Researcher: What are the two starting sequences?

Modeller: The target is an arsenate reductase (glutaredoxin) from Bacteriovoracales, possibly one domain of a longer protein: MKKAILIHNPRCSKSRGAKEILEEQGIEFDTIDYLKDGLKEKLLSHLPSLLGLTYKEMVREKEDVYKELGLSNKNPSDKEWIQILMKHPILIERPIFIYGERAVVARPSELVTSIL
The starting binder, a nanobody: EVQLVESGGGLVRAGGSLRLSCAASLRSSTLSKYLMGWFRQDPGKEREFVAAINWRNGRTSYPDSVKGRFTISKDNARNAVYLQMNNLKPEDTAVYYCAVTRINRGFVDAFAYWGQGTQVTVSS

Folding the sequences together gives this model.
């Protein structure tokens, strides 16, 4: 069985839509309420390779904390990014669907089907 | 950098059809890692997803509101996508925007490229 994880914010319409589509497709998946429970270091270390993106490309630049930390003018190391995202999970773009060795930022929600 | 030019908007009666076009200009000619798509927006509302196509494998995505009525397609030679809109309804009236983004990235405003928009008006 392929591992399936939805990094989920229940207050986000795109995240709710992604969950609904996966359920309609009959996909078994785990849900992580990342703002409530956080993301673990191991998962954060794998996200860039799963997505084919850098850490900077998977974060929300409009968040106040992004500006407060001056991230537009910095090049944090991978270890620094992981610590930033564990401390400030609001920075993470959502939803993210992980399916086996692939992941997608599902904006719009329908993109969850692109990696099935 | 990507430049997008939409065309094909206009006024049409309910039940009619329109075909929108969007041409992409890339300095590199590599669209194989990209999604292209269409969104629409009423004044004062958020953009609504309409259609997307994965350039590499041709897979398409649609919301339920347009399934069976709208078809997105691509033309590799022209680096263009088309949106065929059939059986148009007054609620399809909106400004339609072409967009392009990296495949696994999603259409996130900070990282997607957007066209200027083309008006579609469907009269009853």
């Amino acid at each position: 069985m392929k591992k399936a994880i939805l990094i989920h914010n229940p207050r986000c319409s795109k995240s709710r839509g992604a969950k609904e589509i996966l359920e309609e497709q009959g996909i078994e998946f785990d849900t992580i309420d990342y703002l409530k429970d956080g993301l673990k270091e191991k998962l954060l270390s794998h996200l860039p390779s799963l997505l084919g993106l850098t850490y900077k490309e998977m974060v929300r630049e409009k968040e106040d904390v992004y500006k407060e930390l001056g991230l537009s003018n910095k090049n944090p190391s991978d270890k620094e990014w992981i610590q930033i995202l564990m401390k400030h999970p609001i920075l993470i773009e959502r939803p993210i669907f992980i399916y086996g060795e692939r992941a997608v930022v599902a904006r719009p929600s329908e993109l969850v089907t692109s990696i099935l | 950098e990507v430049q997008l030019v939409e065309s094909g908007g206009g006024l049409v009666r309910a039940g009619g059809s329109l075909r929108l076009s969007c041409a992409a200009s890339l300095r590199s000619s590599t669209l194989s890692k990209y999604l292209m798509g269409w969104f629409r927006q009423d004044p004062g509302k958020e953009r609504e997803f309409v259609a997307a196509i994965n350039w590499r494998n041709g897979r398409t995505s649609y919301p339920d509101s347009v399934k069976g009525r709208f078809t997105i397609s691509k033309d590799n030679a022209r680096n263009a996508v088309y949106l065929q809109m059939n059986n148009l309804k007054p609620e399809d009236t909106a400004v339609y925007y072409c967009a392009v983004t990296r495949i696994n990235r999603g259409f996130v405003d900070a990282f997607a490229y957007w066209g200027q928009g083309t008006q579609v008006t469907v009269s009853s």
Numbers run straight along each chain, not by an antibody scheme. The structures are models, and every verdict on binding is a prediction drawn from a modelled interface, not a measurement.

Researcher: What does the site look like?

Modeller: It mixes greasy and charged patches. The target offers L51, L53, V104, V105, P108 and L111, with E57, E61, E93 and E110 as negative charges and K56, K62, R102 and R107 as positive ones. The binder's CDR3 does most of the work: N104 and F107 pair backbone to backbone with the target's V105 and R107, while R105 lies against L53 and E57. CDR1 adds L35, against L111. In CDR2, the side chain of R59 hydrogen-bonds to the backbone of S114.

Researcher: Take the mutant S61D/N104D/R105Q. S61 has only slight contact with the target's E110 and T113. N104 also uses its side chain to hydrogen-bond to the backbone of L51, and it packs against L51 and V104. What happens?

Modeller: Predicted binding is sharply reduced against the starting design, which stays the running best. None of the three new residues is placed reliably, so their contacts can't be read. A likely factor is charge: the mutant gains two negative charges and loses a positive one at a site that already holds E57 and E110.

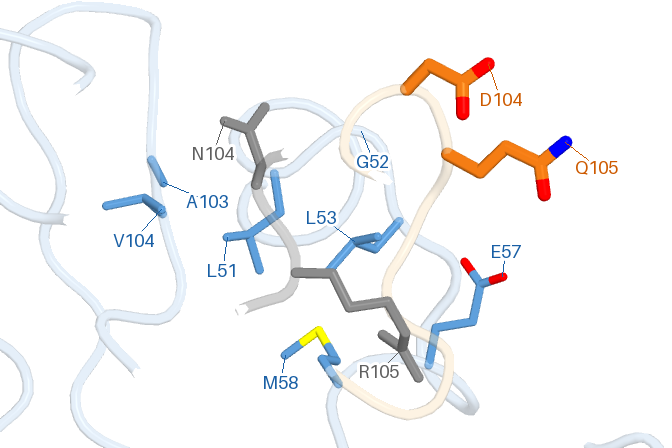
Close-up of N104D and R105Q laid onto the earlier design's pose, with old side chains gray, new ones orange and target residues including L51, L53, E57 and V104 blue. These views use one predicted model apiece and draw its polar contacts as dashes; the text goes by what most predictions agree on, which may be fewer bonds.

Researcher: Next, R105G/F107V/F111Y. Besides its backbone pairing, F107 packs on the target's P108, and F111 lies against E57 and E61.

Modeller: The modelled interaction gets much weaker, and the starting design is kept. The model gives no dependable position for the new residues. Glycine and valine are both smaller than what they replace, so lost contact surface is a reasonable guess, though the trial can't separate the three substitutions.

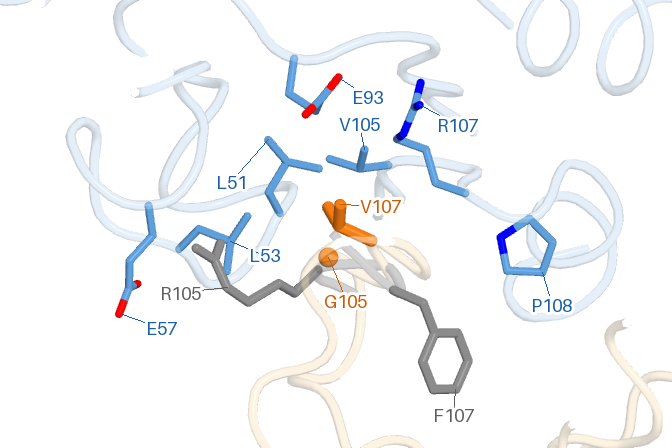
Close-up of R105G and F107V, with the target's L53, E57, R107 and P108 among the residues drawn.

Researcher: And N104D/F107L/D109E? D109 has no lasting contact with the target.

Modeller: Predicted binding is again far below that of the starting design, which remains the running best. The new side chains can't be located with confidence. N104D swaps a neutral side chain for a negative one, which may suit this spot poorly, but F107L also costs an aromatic ring.

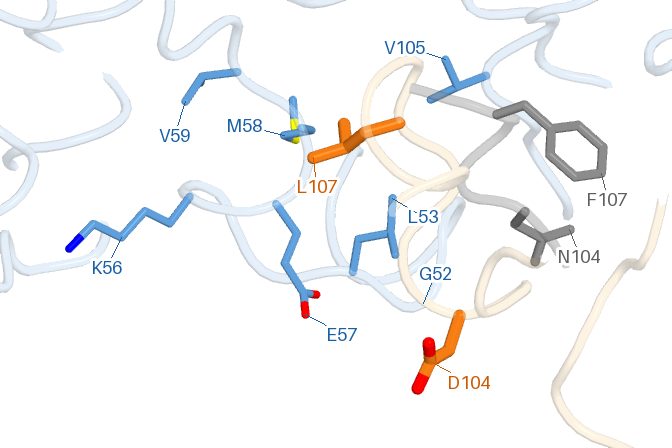
Close-up of N104D and F107L laid onto the earlier design's pose, with the target's L53, E57 and V105 among the residues drawn.

Researcher: What about L35Y/R105W/F111Y, which puts larger or more polar aromatics at three contact positions: L35 on L111, R105 on L53 and E57, F111 on E57 and E61?

Modeller: The modelled interaction is much weaker, so the starting design carries on. No trustworthy contacts emerge for the three. Tryptophan has no positive charge to offer E57, which probably counts against it.

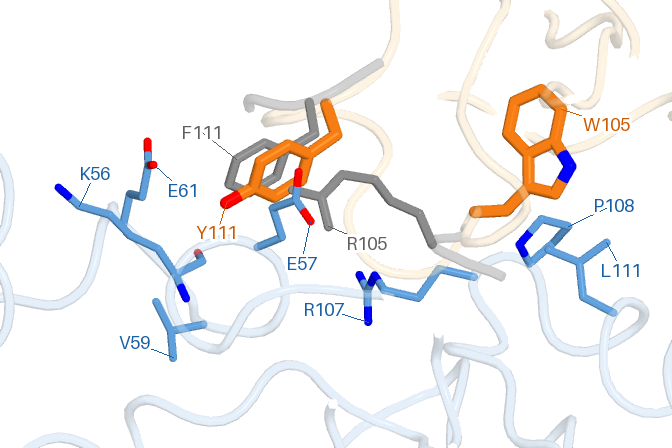
Close-up of R105W and F111Y laid onto the earlier design's pose, with the target's E57, E61, P108 and L111 among the residues drawn.

Researcher: Now R59I/V108T. R59 makes the hydrogen bond to the backbone of S114, and V108 packs on the target's E93.

Modeller: Predicted binding is greatly improved, and this mutant becomes the running best. I59 gives up the hydrogen bond but packs on S114, while T108 lightly touches E93 and R107. A small polar side chain may sit better than valine between those two charged residues. The two substitutions arrive together, so neither can claim the gain.

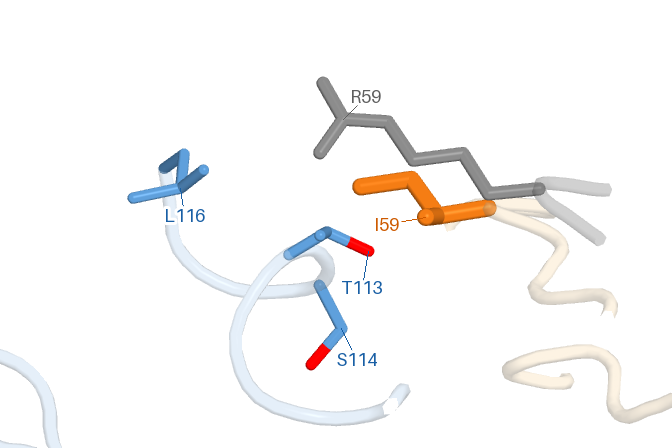
Close-up of R59I, with the target's T113, S114 and L116 drawn.

Researcher: On that background, I59M/G106P/F107I. G106 grazes the target's V105, R107 and L111, and F107 keeps its backbone pairing with R107.

Modeller: Predicted binding drops steeply, and the R59I/V108T design is kept. The new residues have no reliable placement. Isoleucine lacks the ring of phenylalanine and proline is bulkier than glycine; either could hurt in this tight stretch.

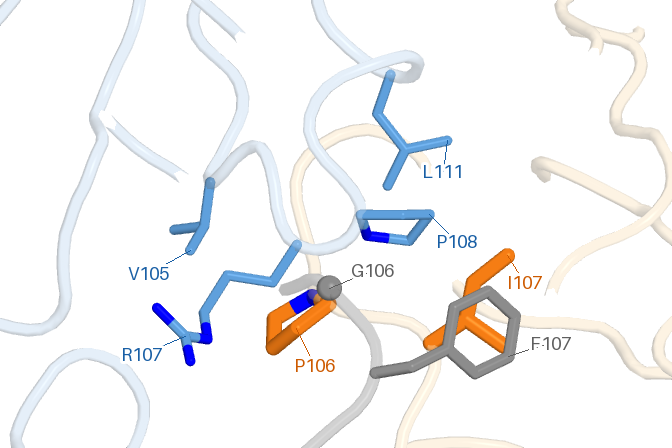
Close-up of G106P and F107I, with the target's V105, R107, P108 and L111 drawn.

Researcher: Try I103V/A110K. I103 brushes the target's L51 and L53, and A110 just reaches E61.

Modeller: Predicted binding is reduced, plainly though not drastically, and the running best doesn't change. K110 does form a salt bridge with E61 and a side-chain hydrogen bond to the backbone of K56. Elsewhere, though, the binder's R102 loses its salt bridge with E57, I59 no longer packs on S114, and N104 trades its bond to the backbone of L51 for one to that of A103. The new charge pair seems not to make up for those losses.

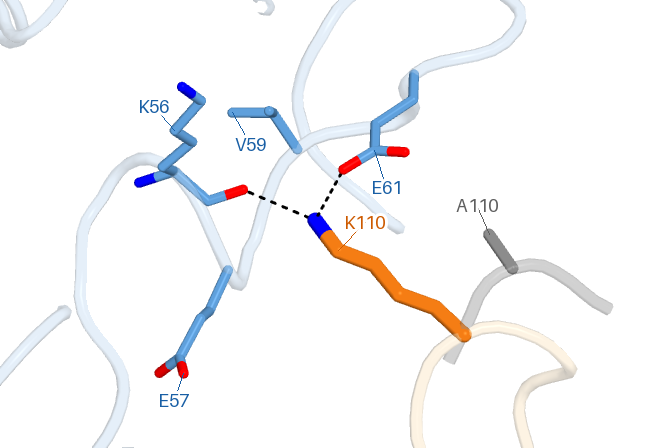
Close-up of A110K, with the target's K56, E57, V59 and E61 drawn.

Researcher: Then R102V/N104F. The binder's R102 has that salt bridge with E57, hydrogen-bonds to the backbone of G52 and packs on L53.

Modeller: The modelled interaction gets far weaker, so the substitutions are dropped. Neither new side chain is positioned with confidence. Valine can't carry the charge that pairs with E57, a likely part of the loss, though N104F also puts a bulky ring where a small polar side chain had been.

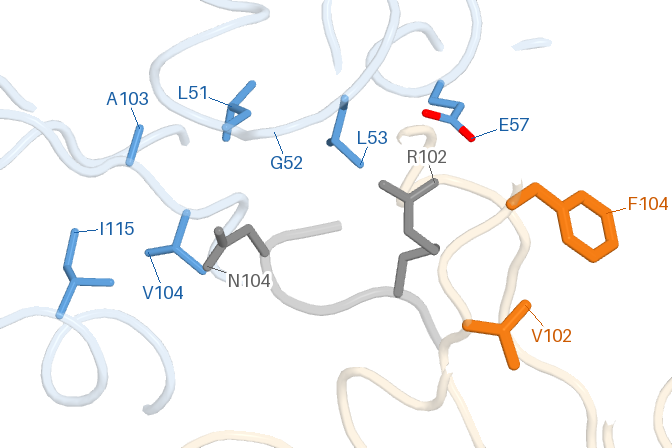
Close-up of N104F and R102V laid onto the earlier design's pose, with the target's L51, G52, L53, E57 and V104 among the residues drawn.

Researcher: L35I/F107H? L35 still packs on L111.

Modeller: Predicted binding is sharply reduced, and the running best stands. The model can't settle where the new residues go. Histidine is smaller and more polar than phenylalanine, which may suit P108 and its surroundings less well. L35I is a subtle change, but its share is unknown.

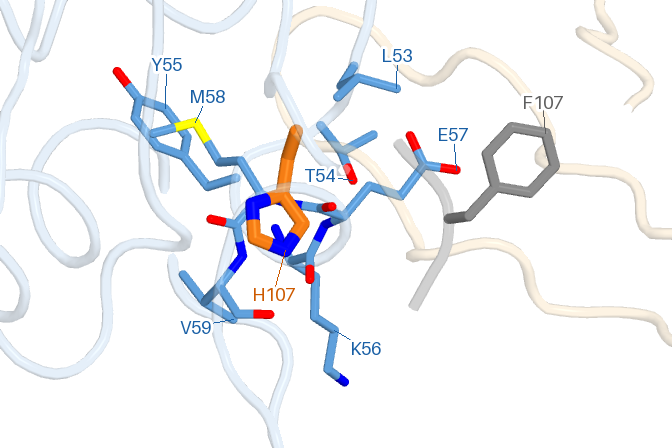
Close-up of F107H laid onto the earlier design's pose, with the target's L53, K56, E57 and V59 among the residues drawn.

Researcher: How does I103L/R105K/F107L do? R105 now also hydrogen-bonds to the backbone of E57, and lysine would keep its positive charge.

Modeller: Badly: the predicted interaction is much weaker, and nothing is carried forward. Contacts for the new residues are too uncertain to read. Keeping the charge at 105 doesn't rescue this combination, and the ring lost at 107 is one plausible reason.

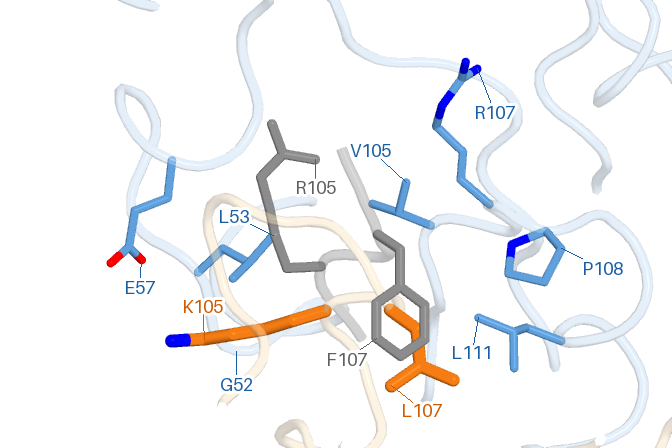
Close-up of R105K and F107L, with the target's L53, E57, R107, P108 and L111 among the residues drawn.

Researcher: S61N/F107P/F111R places an arginine near E57 and E61, where F111 packs. S61 lightly touches E110, L111, T113 and S114.

Modeller: Predicted binding still falls a long way below the running best, which is retained. The pose around the substitutions isn't dependable. Opposite charges at 111 might have been expected to help, so charge there doesn't explain the result; the loss of the ring at 107 may contribute.

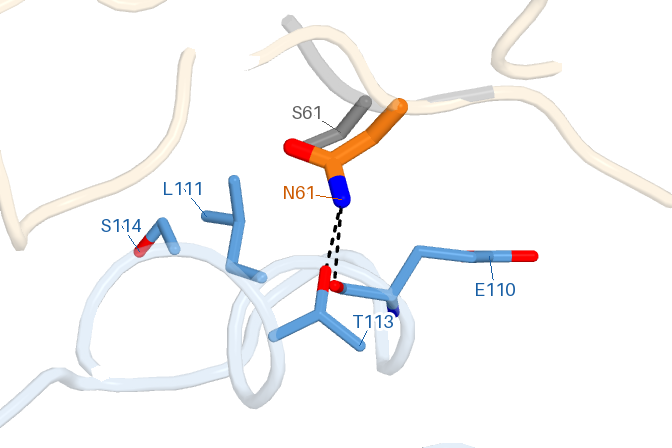
Close-up of S61N, with the target's E110, L111, T113 and S114 drawn.

Researcher: And R105H/F107Y/F111D?

Modeller: Another large predicted loss, with the running best unchanged. The new side chains aren't reliably placed. F111D sets a negative charge near E57 and E61, where repulsion is likely.

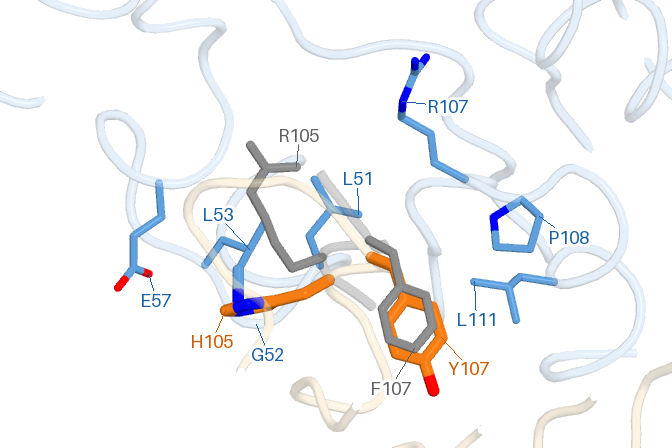
Close-up of R105H and F107Y, with the target's L53, E57, R107, P108 and L111 among the residues drawn.

Researcher: L35M/S61D/F107Y keeps a greasy residue at 35 and an aromatic one at 107. Is that enough?

Modeller: No, predicted binding is greatly reduced, and the earlier design is kept. Yet this interface can be read. M35 still packs on L111, D61 hydrogen-bonds to T113, and Y107 keeps its backbone pairing while packing on P108 and L111. I59 loses its packing on S114, and N104 its packing on L51. D61 brings a negative charge close to E110, which may cost something, but the contacts don't explain so large a drop.

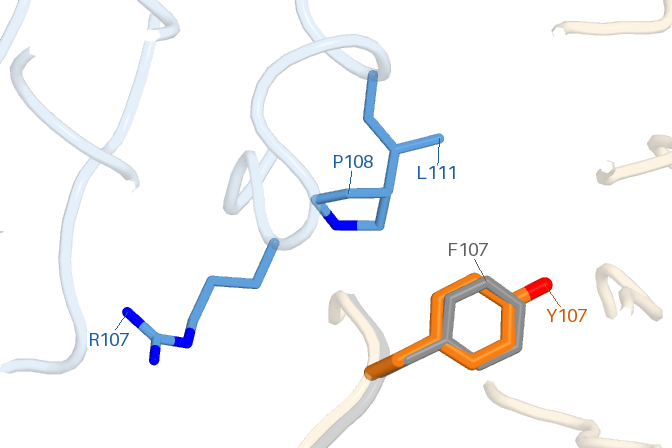
Close-up of F107Y, with the target's R107, P108 and L111 drawn.

Researcher: Consider N104G/A110K/F111G. It strips the side chain from N104, which bonds to L51 and packs on L51 and V104, and from F111, which packs on E57 and E61. A110K returns in new company.

Modeller: Predicted binding is improved, clearly, and this mutant becomes the running best. G104 keeps only the backbone pairing with V105, and G111 has no steady contact. K110 packs on E61 and forms a salt bridge with it, a natural match of charges. In CDR2, N54 and N57 gain side-chain hydrogen bonds to the backbone of S114, though the binder's R56 now lies near the target's R102, a like charge. Which substitution matters most can't be told.

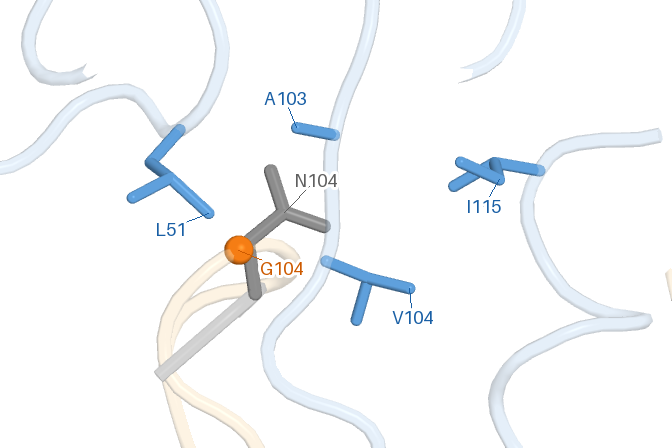
Close-up of N104G, with the target's L51, A103, V104 and I115 drawn.

Researcher: On top of that, L35F/I103V/A112I. L35 packs on L111, I103 brushes V104 and I115, and A112 touches nothing steadily.

Modeller: The modelled interaction gets stronger again, by a clear margin, and the mutant is carried forward. F35 now packs on V104, L111 and S114, as a larger, aromatic side chain plausibly could. V103 has the same light contacts as before, and I112 has none. S61 exchanges a hydrogen bond with T113 for one to the backbone of E110, and R56 packs on the target's R102. F35 shows the clearest new contacts, but the trial doesn't isolate it.

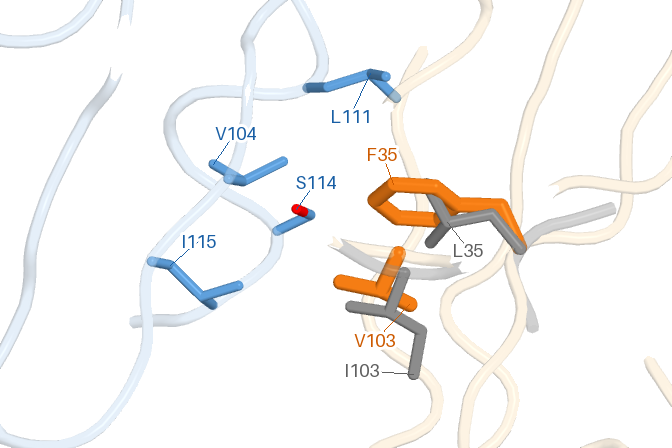
Close-up of L35F and I103V, with the target's V104, L111, S114 and I115 drawn.

Researcher: I59L/F107M/K110Y, then. I59 packs on S114, F107 on P108 and L111, and K110 pairs with E61.

Modeller: Predicted binding is sharply reduced, and the running best holds. L59 and M107 keep the contacts of the residues they replace. Y110 shifts to K62 and, being uncharged, can't maintain the salt bridge with E61, a likely cost. T108 also loses its packing on E93, and D109 its salt bridge with K62.

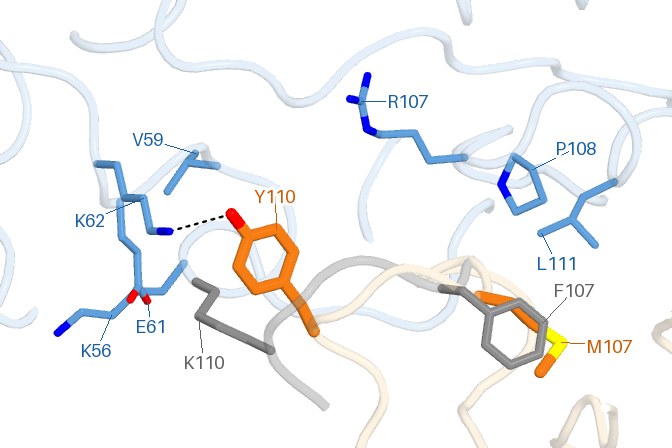
Close-up of F107M and K110Y, with the target's E61, K62, R107, P108 and L111 among the residues drawn.

Researcher: Last, I59Q/F107S/D109P, which touches the D109 salt bridge with K62 directly.

Modeller: The modelled interaction becomes far weaker, so these substitutions are set aside. The new residues have no settled position. Proline can't supply the negative charge that pairs with K62, which probably contributes, alongside the loss of two greasy side chains.

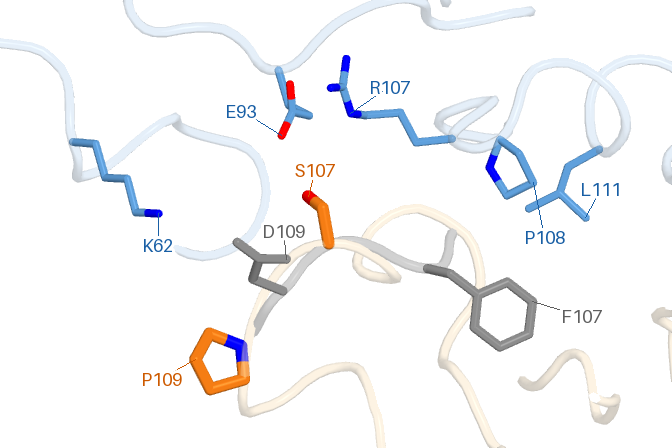
Close-up of F107S and D109P laid onto the earlier design's pose, with the target's K62, E93, R107, P108 and L111 drawn.

Researcher: Which design comes out on top?

Modeller: The one carrying L35F, R59I, I103V, N104G, V108T, A110K, F111G and A112I, with predicted binding far better than the starting design's: EVQLVESGGGLVRAGGSLRLSCAASLRSSTLSKYFMGWFRQDPGKEREFVAAINWRNGITSYPDSVKGRFTISKDNARNAVYLQMNNLKPEDTAVYYCAVTRVGRGFTDKGIYWGQGTQVTVSS

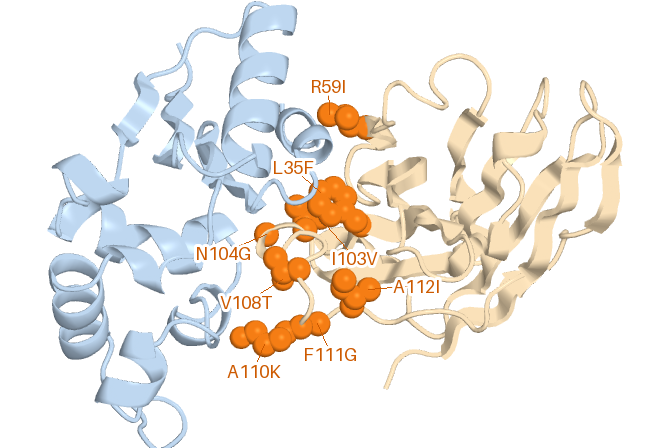
The whole final complex, with the target pale blue, the binder pale orange and the side chains that differ from the start shown as orange spheres.

Researcher: So what does this target want from a binder?

Modeller: The predictions favor a CDR3 that matches its charges. The binder's R102 and R105 both pair with E57, K110 with E61, and D109 with K62. Every mutant that replaces R102 or R105 is predicted to bind much worse, even the one with lysine at 105. K110 appears in one weaker mutant and in both later improvements, so its value seems to depend on its surroundings.

F107 looks like the position to leave alone. It joins backbone pairing with R107 to packing on P108 and L111, and all ten mutants that change it lose heavily, whether the newcomer is aliphatic, polar, proline or another aromatic. Each carries other substitutions too, so the pattern is strong but not proof.

At 104, glycine is favored within its set, while aspartate and phenylalanine appear only in weaker mutants; the backbone pairing with V105 survives without a side chain. Position 111 also tolerates glycine, so its aromatic ring seems dispensable. Threonine at 108 fits near E93 and R107.

Around the greasy edge, phenylalanine at 35 suits V104 and L111, and isoleucine at 59 suits S114. The small S61 serves better than aspartate or asparagine in the combinations tried, and N54 and N57 add hydrogen bonds to the backbone of S114.

The things to avoid are negative charge near E57, E61 or E110, loss of the arginines facing E57, and changes at F107. No substitution was tried alone, so each of these preferences is best tested singly.